# Redesigning a nanobody against a DUF4377 protein

The target is a DUF4377 domain-containing protein from Flaviramulus basaltis.

Target sequence: MPKNWNRKKLIIFLLIIGILLNCTKNNEISDVNIRLSNISDLNFENIIVNPGSSERVNYGNIDSGMFSDYKNFEKAYGYGFVELTANGEKYSIVPIDYVGESPLRDGDYTYQLDLVKRDGGYSELTINLIQE

Starting nanobody, numbered sequentially: QVQLVESGGGLVQAGASLRLSCAASGSGLNSNAGFFGWYRQAPGKQRELVAAINAFDDSTNYADSVKGRFTISRDRAKNMVYLQMNSLKPEDTAVYYCNFAEFRGGRYEDSWGQGTQVTVSS

Backbone model:
Amino acid sequence: MPKNWNRKKLIIFLLIIGILLNCTKNNEISDVNIRLSNISDLNFENIIVNPGSSERVNYGNIDSGMFSDYKNFEKAYGYGFVELTANGEKYSIVPIDYVGESPLRDGDYTYQLDLVKRDGGYSELTINLIQE
Amino acid sequence: QVQLVESGGGLVQAGASLRLSCAASGSGLNSNAGFFGWYRQAPGKQRELVAAINAFDDSTNYADSVKGRFTISRDRAKNMVYLQMNSLKPEDTAVYYCNFAEFRGGRYEDSWGQGTQVTVSS
Repeated sequence: MPKNWNRKKLIIFLLIIGILLNCTKNNEISDVNIRLSNISDLNFENIIVNPGSSERVNYGNIDSGMFSDYKNFEKAYGYGFVELTANGEKYSIVPIDYVGESPLRDGDYTYQLDLVKRDGGYSELTINLIQE
Repeated sequence: QVQLVESGGGLVQAGASLRLSCAASGSGLNSNAGFFGWYRQAPGKQRELVAAINAFDDSTNYADSVKGRFTISRDRAKNMVYLQMNSLKPEDTAVYYCNFAEFRGGRYEDSWGQGTQVTVSS
């Protein structure tokens, strides 16, 4: 058997392994991307989000009427934990659970955030999902 | 199903104090999330928020008409919510309702107690 035959088989084998490993790594990356939209009249500061994944993520500050950058998540739901400050006051959304709900499919999403007055004058933070 | 039972109402003179209690119970209750609130409804008027407490971080909010006189608080271990009402006025006369609002399915869902009467005579 020629020496070049064994070397070519080895090179092809190593290339196939490299492609499979690289493809496996790429295929393990989740493609659920979430940005925030501030539709309130107040600037939001120190925004922390957990969309039903393993950890809380810092989105920083978002001025009134503006969007954040997208962040990637392995798993996310159509709403999540949100904590922020607006005009010196803290606001939060703390989901009870996700029982009977499915995670989001791969795609780009916006959590649209607002401050809405409840009866009696205090504001509550709201969240609405937009699929882009 | 969250169940709320109010107590501590009664008839008092103007300037007196009362403390209302609300016992929260039920399967699926997560009293570390959502909002507990006290609402009131006087005859011929719409129900209005009096005070709310965020169950996650204990931050509070009050109607302007009760600020400095009323205090909402809770005992997390006992699942109790309180409204301390000081310097009561005849205008505070109403049925007082305990409320629990939980965030589920992308929105707040409310549970209500049966109410307790507070009457403040001049």

Every structure and outcome here comes from computation, and no affinity has been measured.

## CDR3 and the neighbouring loops

If we introduce Asn30→Trp + Phe103→Gln into the binder, does predicted binding go down? Yes, it drops sharply, and no reliable pose emerges. Asn30 lay against target Ile96. Phe103 nestled among target Tyr79, Ile93, Pro95 and Ile127, with a backbone hydrogen bond to Ile96. Polar glutamine probably suits that greasy patch poorly, though the bulky tryptophan could also be responsible.

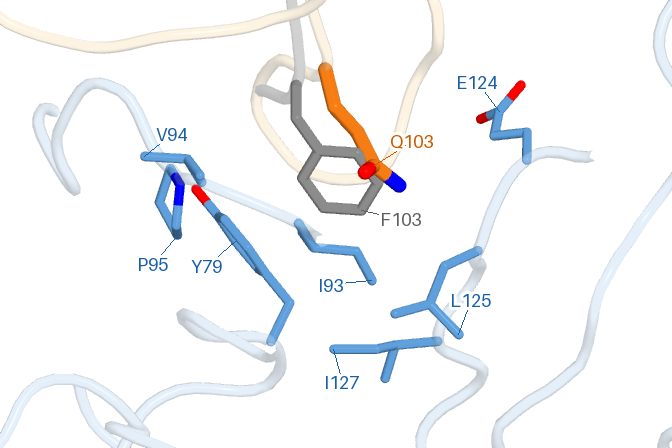
Phe103→Gln near target Tyr79, Ile93 and Pro95, with the old side chain gray, the new one orange and the target's residues blue. Each close-up shows one of several predicted models, with close polar atoms joined by dashes; a bond that most other predictions lack is treated as absent in the text.

What does Gly105→Asp + Tyr108→Phe do to the interaction? It is predicted to loosen it greatly, leaving the pose uncertain. Gly105's backbone hydrogen-bonded to target Tyr79, and Tyr108 rested on target Glu124. Aspartate may crowd a spot suited to glycine, but the swaps are not separated.

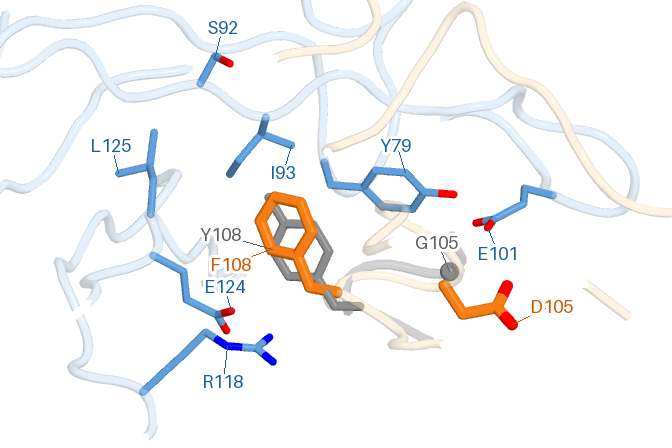
Gly105→Asp + Tyr108→Phe near target Tyr79 and Glu124.

Is Asn99→Val + Phe103→Ile likely to harm binding? Yes, severely, by prediction, and again the binder cannot be placed reliably. Asn99 only grazed target Arg118, so suspicion falls on position 103, where branched isoleucine may not cover the patch as a flat ring does.

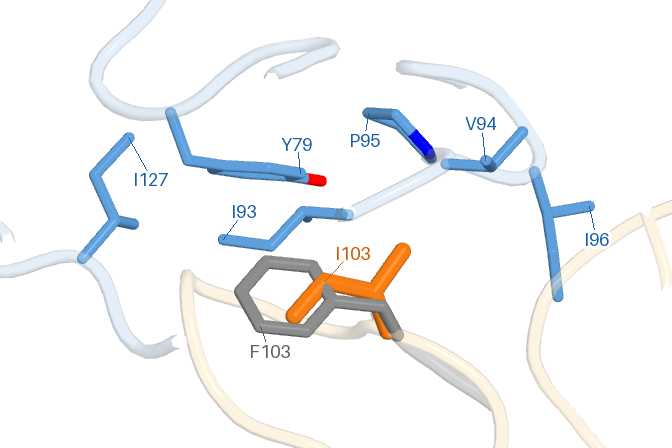
Phe103→Ile near target Tyr79, Ile93 and Ile127.

Would Ala101→Gly make the binder better? Probably not; the prediction looks worse. A faint contact with target Arg118 disappears, as does binder Asp110's salt bridge to it, although binder Ala33 gains contact with target Ile96. Glycine's flexibility may unsettle CDR3.

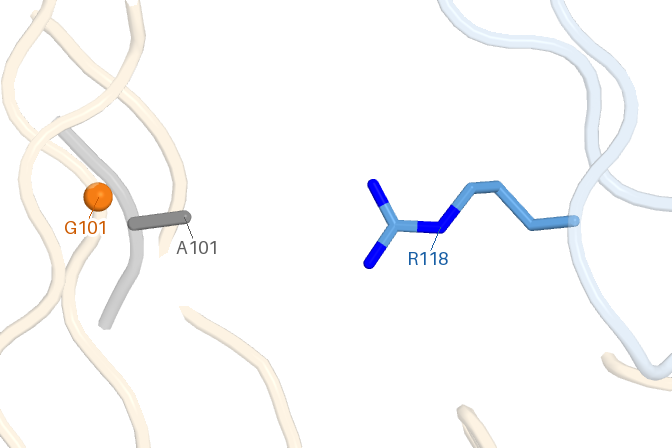
Ala101→Gly beside target Arg118.

After Asp57→Asn + Glu102→Tyr + Asp110→Glu, is binding to the target going down? Yes, it is predicted to fall. Position 57 loses a marginal contact with target Lys90, and Tyr102 leans on target Ile96 as glutamate did. Glu110 keeps its charge but loses the Arg118 salt bridge, suggesting that length matters there. The starting design remains the baseline.

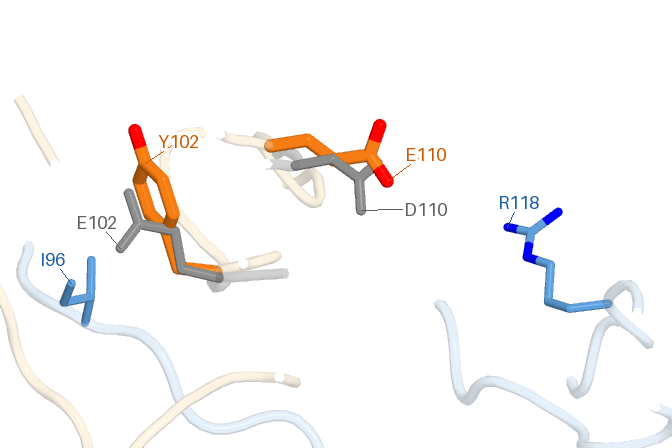
Glu102→Tyr + Asp110→Glu near target Ile96 and Arg118.

## The CDR2 and CDR3 contacts

True or false: the Phe56→Tyr + Phe103→Tyr variant and the baseline bind about equally? False; the variant is predicted to bind better and becomes the baseline. Tyr56 keeps the packing on target Phe81 and Val94. Tyr103 retains target Tyr79, Ile93 and the Ile96 backbone bond, but gives up Pro95 and Ile127. These contacts do not explain the gain.

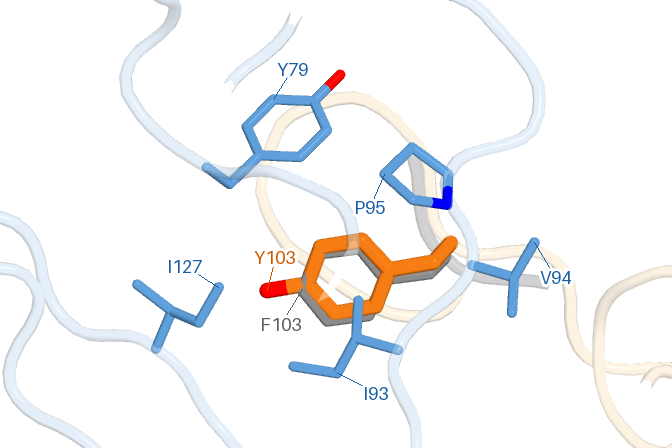
Phe103→Tyr near target Tyr79, Ile93, Pro95 and Ile127.

If we add Asp58→Gly + Asn61→Tyr + Tyr108→Trp, does predicted binding go down? No, it goes up, and all three swaps are kept. Position 58 has no stable contact either way. Tyr61 extends its packing from target Tyr122 to Gly121. Trp108 stays on target Glu124 and adds a hydrogen bond to the Leu125 backbone, plausibly through its indole NH. Either larger side chain could be helping.

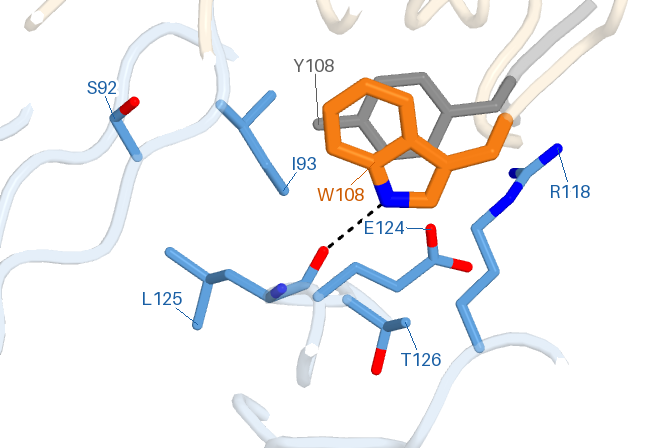
Tyr108→Trp near target Glu124 and Leu125.

What does Asp110→Trp do to the interaction? It loosens it in the model. The salt bridge gives way to glancing contacts with target Arg118, Tyr122 and Glu124. Hydrogen bonds from binder Tyr39 to Arg118 and from binder Tyr56 to target Glu83 also go, and binder Asp57 sits near the like-charged Glu83. Bulk seems a poor substitute for a charge pair.

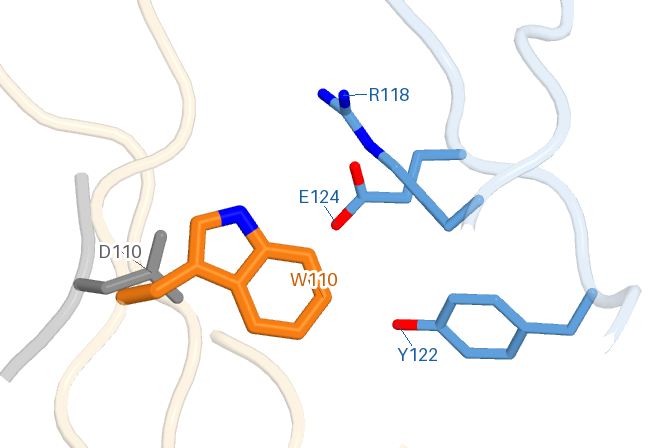
Asp110→Trp near target Arg118, Tyr122 and Glu124.

Is Tyr56→Phe + Trp108→Arg likely to harm binding? Yes, the predicted loss is large, with no dependable pose. Phenylalanine lacks the hydroxyl that reaches target Glu83. Arginine might seem a good partner for target Glu124, but it removes the broad ring that lay against that residue.

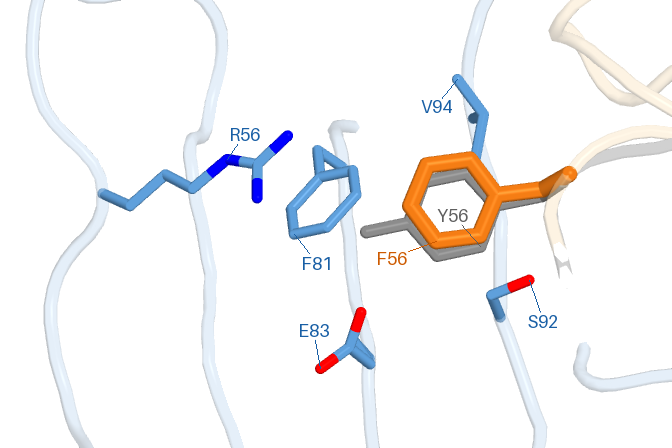
Tyr56→Phe, laid onto the earlier design's pose, near target Phe81, Glu83 and Val94.

## CDR1 and the aromatic contacts

Would Phe35→Val make the binder better? Probably, yes: predicted binding improves, and Val35 joins the baseline. Both side chains touch target Tyr122, so that contact alone gives no explanation. A smaller residue may let Tyr122 settle more comfortably among binder Leu49, Ala52 and Tyr61.

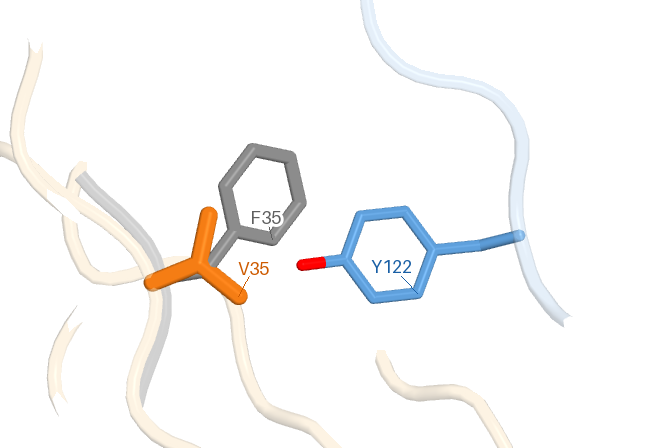
Phe35→Val beside target Tyr122.

After Tyr61→Asn + Tyr103→Phe + Trp108→Tyr, is binding going down? Yes, steeply, in the prediction. Phe103 regains target Pro95 and Ile127, but Asn61 loses Gly121 and Tyr108 lacks the Leu125 bond. Binder Val35 also parts from target Tyr122, and binder Tyr39 from target Asp119. Extra packing at 103 apparently cannot compensate.

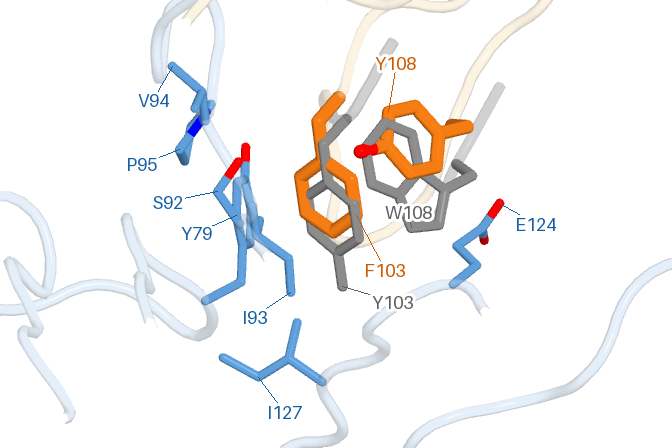
Tyr103→Phe + Trp108→Tyr near target Tyr79, Ile93 and Glu124.

True or false: the Tyr56→Trp + Tyr61→Ser + Tyr103→Lys variant and the baseline bind about equally? False; its predicted binding is far worse and its pose unresolved. Tryptophan may crowd target Phe81 and Val94, serine offers target Tyr122 little surface, and lysine brings charge to a hydrophobic patch. Any of these could contribute.

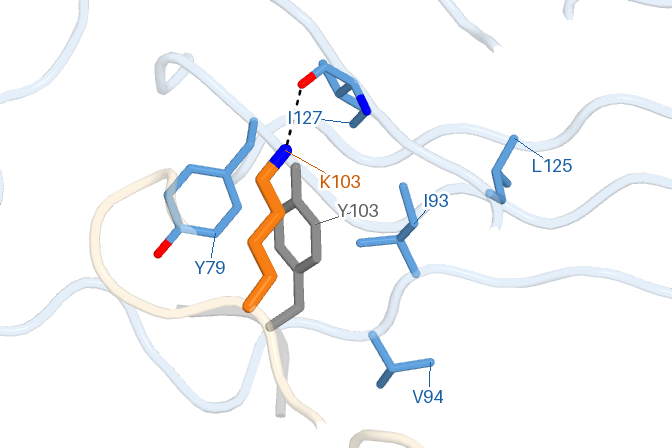
Tyr103→Lys near target Tyr79, Ile93 and Ile127.

If we introduce Val35→Ile + Tyr103→Asn, does predicted binding go down? Yes, by a lot. Ile35 still meets target Tyr122, but Asn103 keeps only Ile93, losing Tyr79 and the Ile96 backbone bond. Other contacts shift: binder Tyr56 trades target Glu83 for Arg56, and binder Ala52 leaves Tyr122. The missing ring is the likelier cause, though unproven in this round.

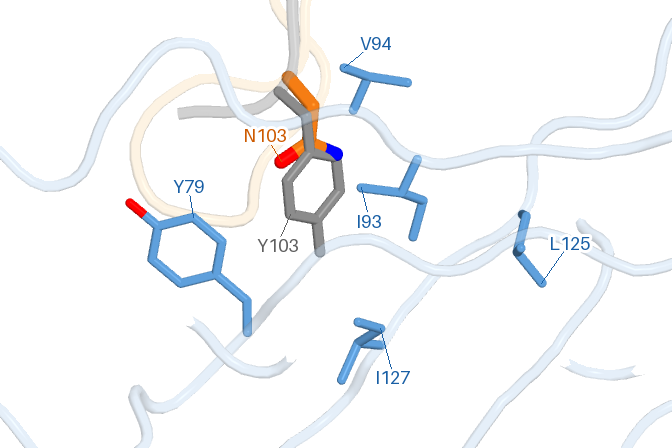
Tyr103→Asn near target Tyr79 and Ile93.

## Around binder positions 56 and 103

What does Tyr56→Phe + Tyr61→Asn do to the interaction? It is predicted to loosen it. Phe56 still packs on target Phe81, Ser92 and Val94 but cannot hydrogen-bond to Glu83. Asn61 loses target Gly121, and binder Tyr39 loses its bond to target Asp119. A pose survives with Phe56, hinting that Arg108 caused the earlier collapse.

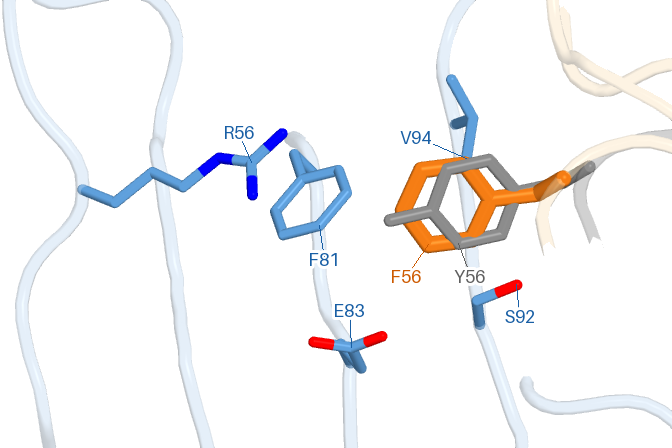
Tyr56→Phe near target Phe81, Glu83, Ser92 and Val94.

Is Tyr56→Asn likely to harm binding? Yes, the prediction is weaker. Asparagine touches only target Val94, giving up Phe81, Ser92 and the Glu83 bond. Polarity alone seems insufficient: tyrosine's ring both supplies packing and carries its hydroxyl out to the carboxylate.

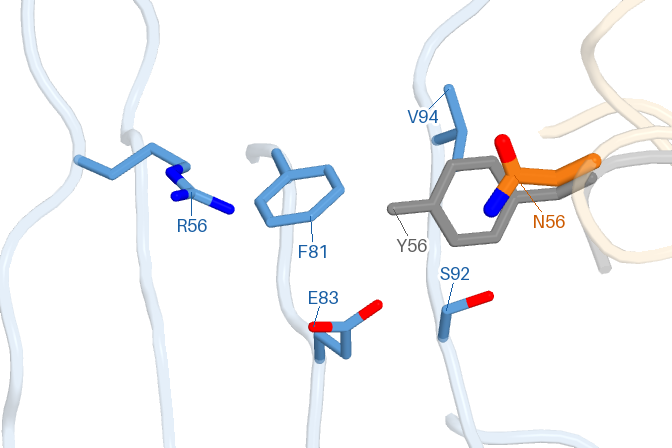
Tyr56→Asn near target Phe81, Glu83 and Val94.

Would Tyr103→Val make the binder better? Probably not; it looks worse in the model. Valine still touches target Tyr79 and Ile93, but the backbone bond to Ile96 goes, along with binder Arg104's packing on Ile96. This lone swap suggests that the ring also holds the loop in place, since only tyrosine and phenylalanine are seen to keep that bond.

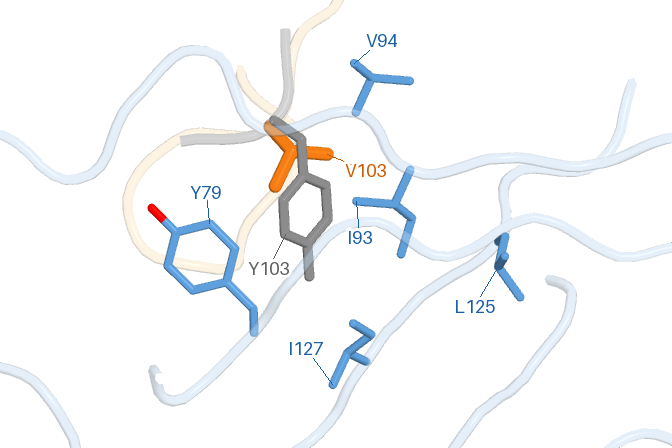
Tyr103→Val near target Tyr79 and Ile93.

After Tyr56→Phe + Tyr103→Phe + Trp108→Phe, is binding going down? Yes, a large drop is predicted. Phe103 recovers target Pro95 and Ile127, but the hydrogen bonds from 56 to Glu83 and from 108 to Leu125 vanish. Position 56 also leaves target Ser92, and binder Glu102 leaves target Ile96. The rings' polar groups appear to matter.

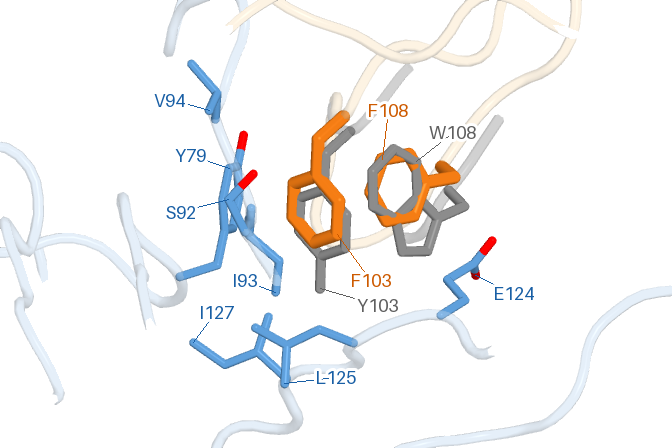
Tyr103→Phe + Trp108→Phe near target Tyr79, Ile93, Glu124 and Leu125.

True or false: the Tyr103→Arg + Arg104→Lys variant and the baseline bind about equally? False; it is predicted to bind far worse, with no trustworthy pose. Arg104 packed on target Ile96 and formed a salt bridge with Asp97. Lysine preserves that charge, so replacing the ring at 103 with a charged chain is the more probable cause.

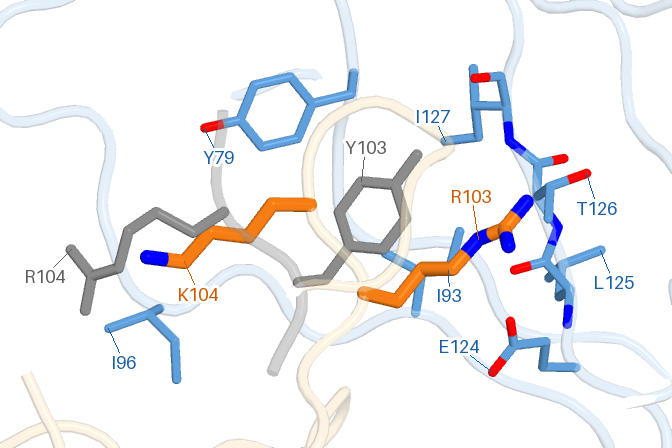
Tyr103→Arg + Arg104→Lys, laid onto the earlier design's pose, near target Tyr79, Ile93 and Ile96.

## What the target wants

The best design carries Phe35→Val + Phe56→Tyr + Asp58→Gly + Asn61→Tyr + Phe103→Tyr + Tyr108→Trp. Its interface is modelled with confidence, and it is predicted to bind far better than the start.

Final sequence: QVQLVESGGGLVQAGASLRLSCAASGSGLNSNAGVFGWYRQAPGKQRELVAAINAYDGSTYYADSVKGRFTISRDRAKNMVYLQMNSLKPEDTAVYYCNFAEYRGGRWEDSWGQGTQVTVSS

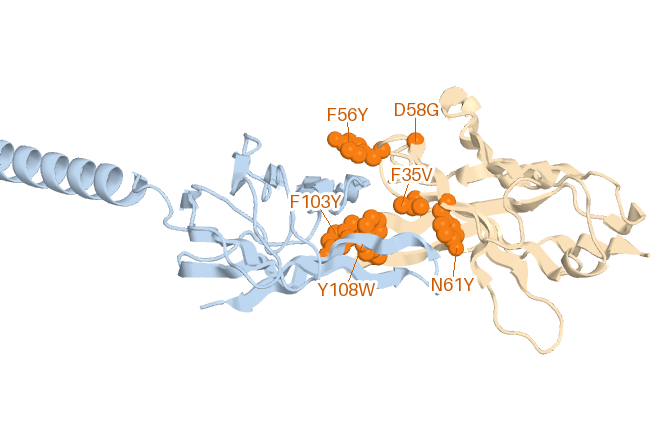
The final complex, with the target pale blue, the binder pale orange and the side chains that differ from the start as orange spheres.

The predictions favor aromatic side chains that combine packing with hydrogen bonding. Binder position 103 needs a ring against target Tyr79 and Ile93, with its backbone paired to Ile96. Tyrosine at 56 covers target Phe81 and Val94 while reaching Glu83, and tryptophan at 108 rests on target Glu124 while bonding to the Leu125 backbone. Around target Tyr122, they favor a compact valine at binder position 35 and tyrosine at 61. The support for Tyr61, Trp108 and Tyr103 over phenylalanine comes only from combined swaps.

The models also favor keeping binder Asp110 paired with target Arg118 and Ala101 in CDR3. On less direct evidence, binder Tyr39, Arg104 and Gly105 are worth preserving for their bonds to target Arg118 and Asp119, Asp97, and Tyr79, respectively. The predictions argue against non-aromatic residues at 103, a short side chain at 56, a longer or bulkier one at 110, and stripping the hydrogen-bonding groups from the rings at 56 and 108.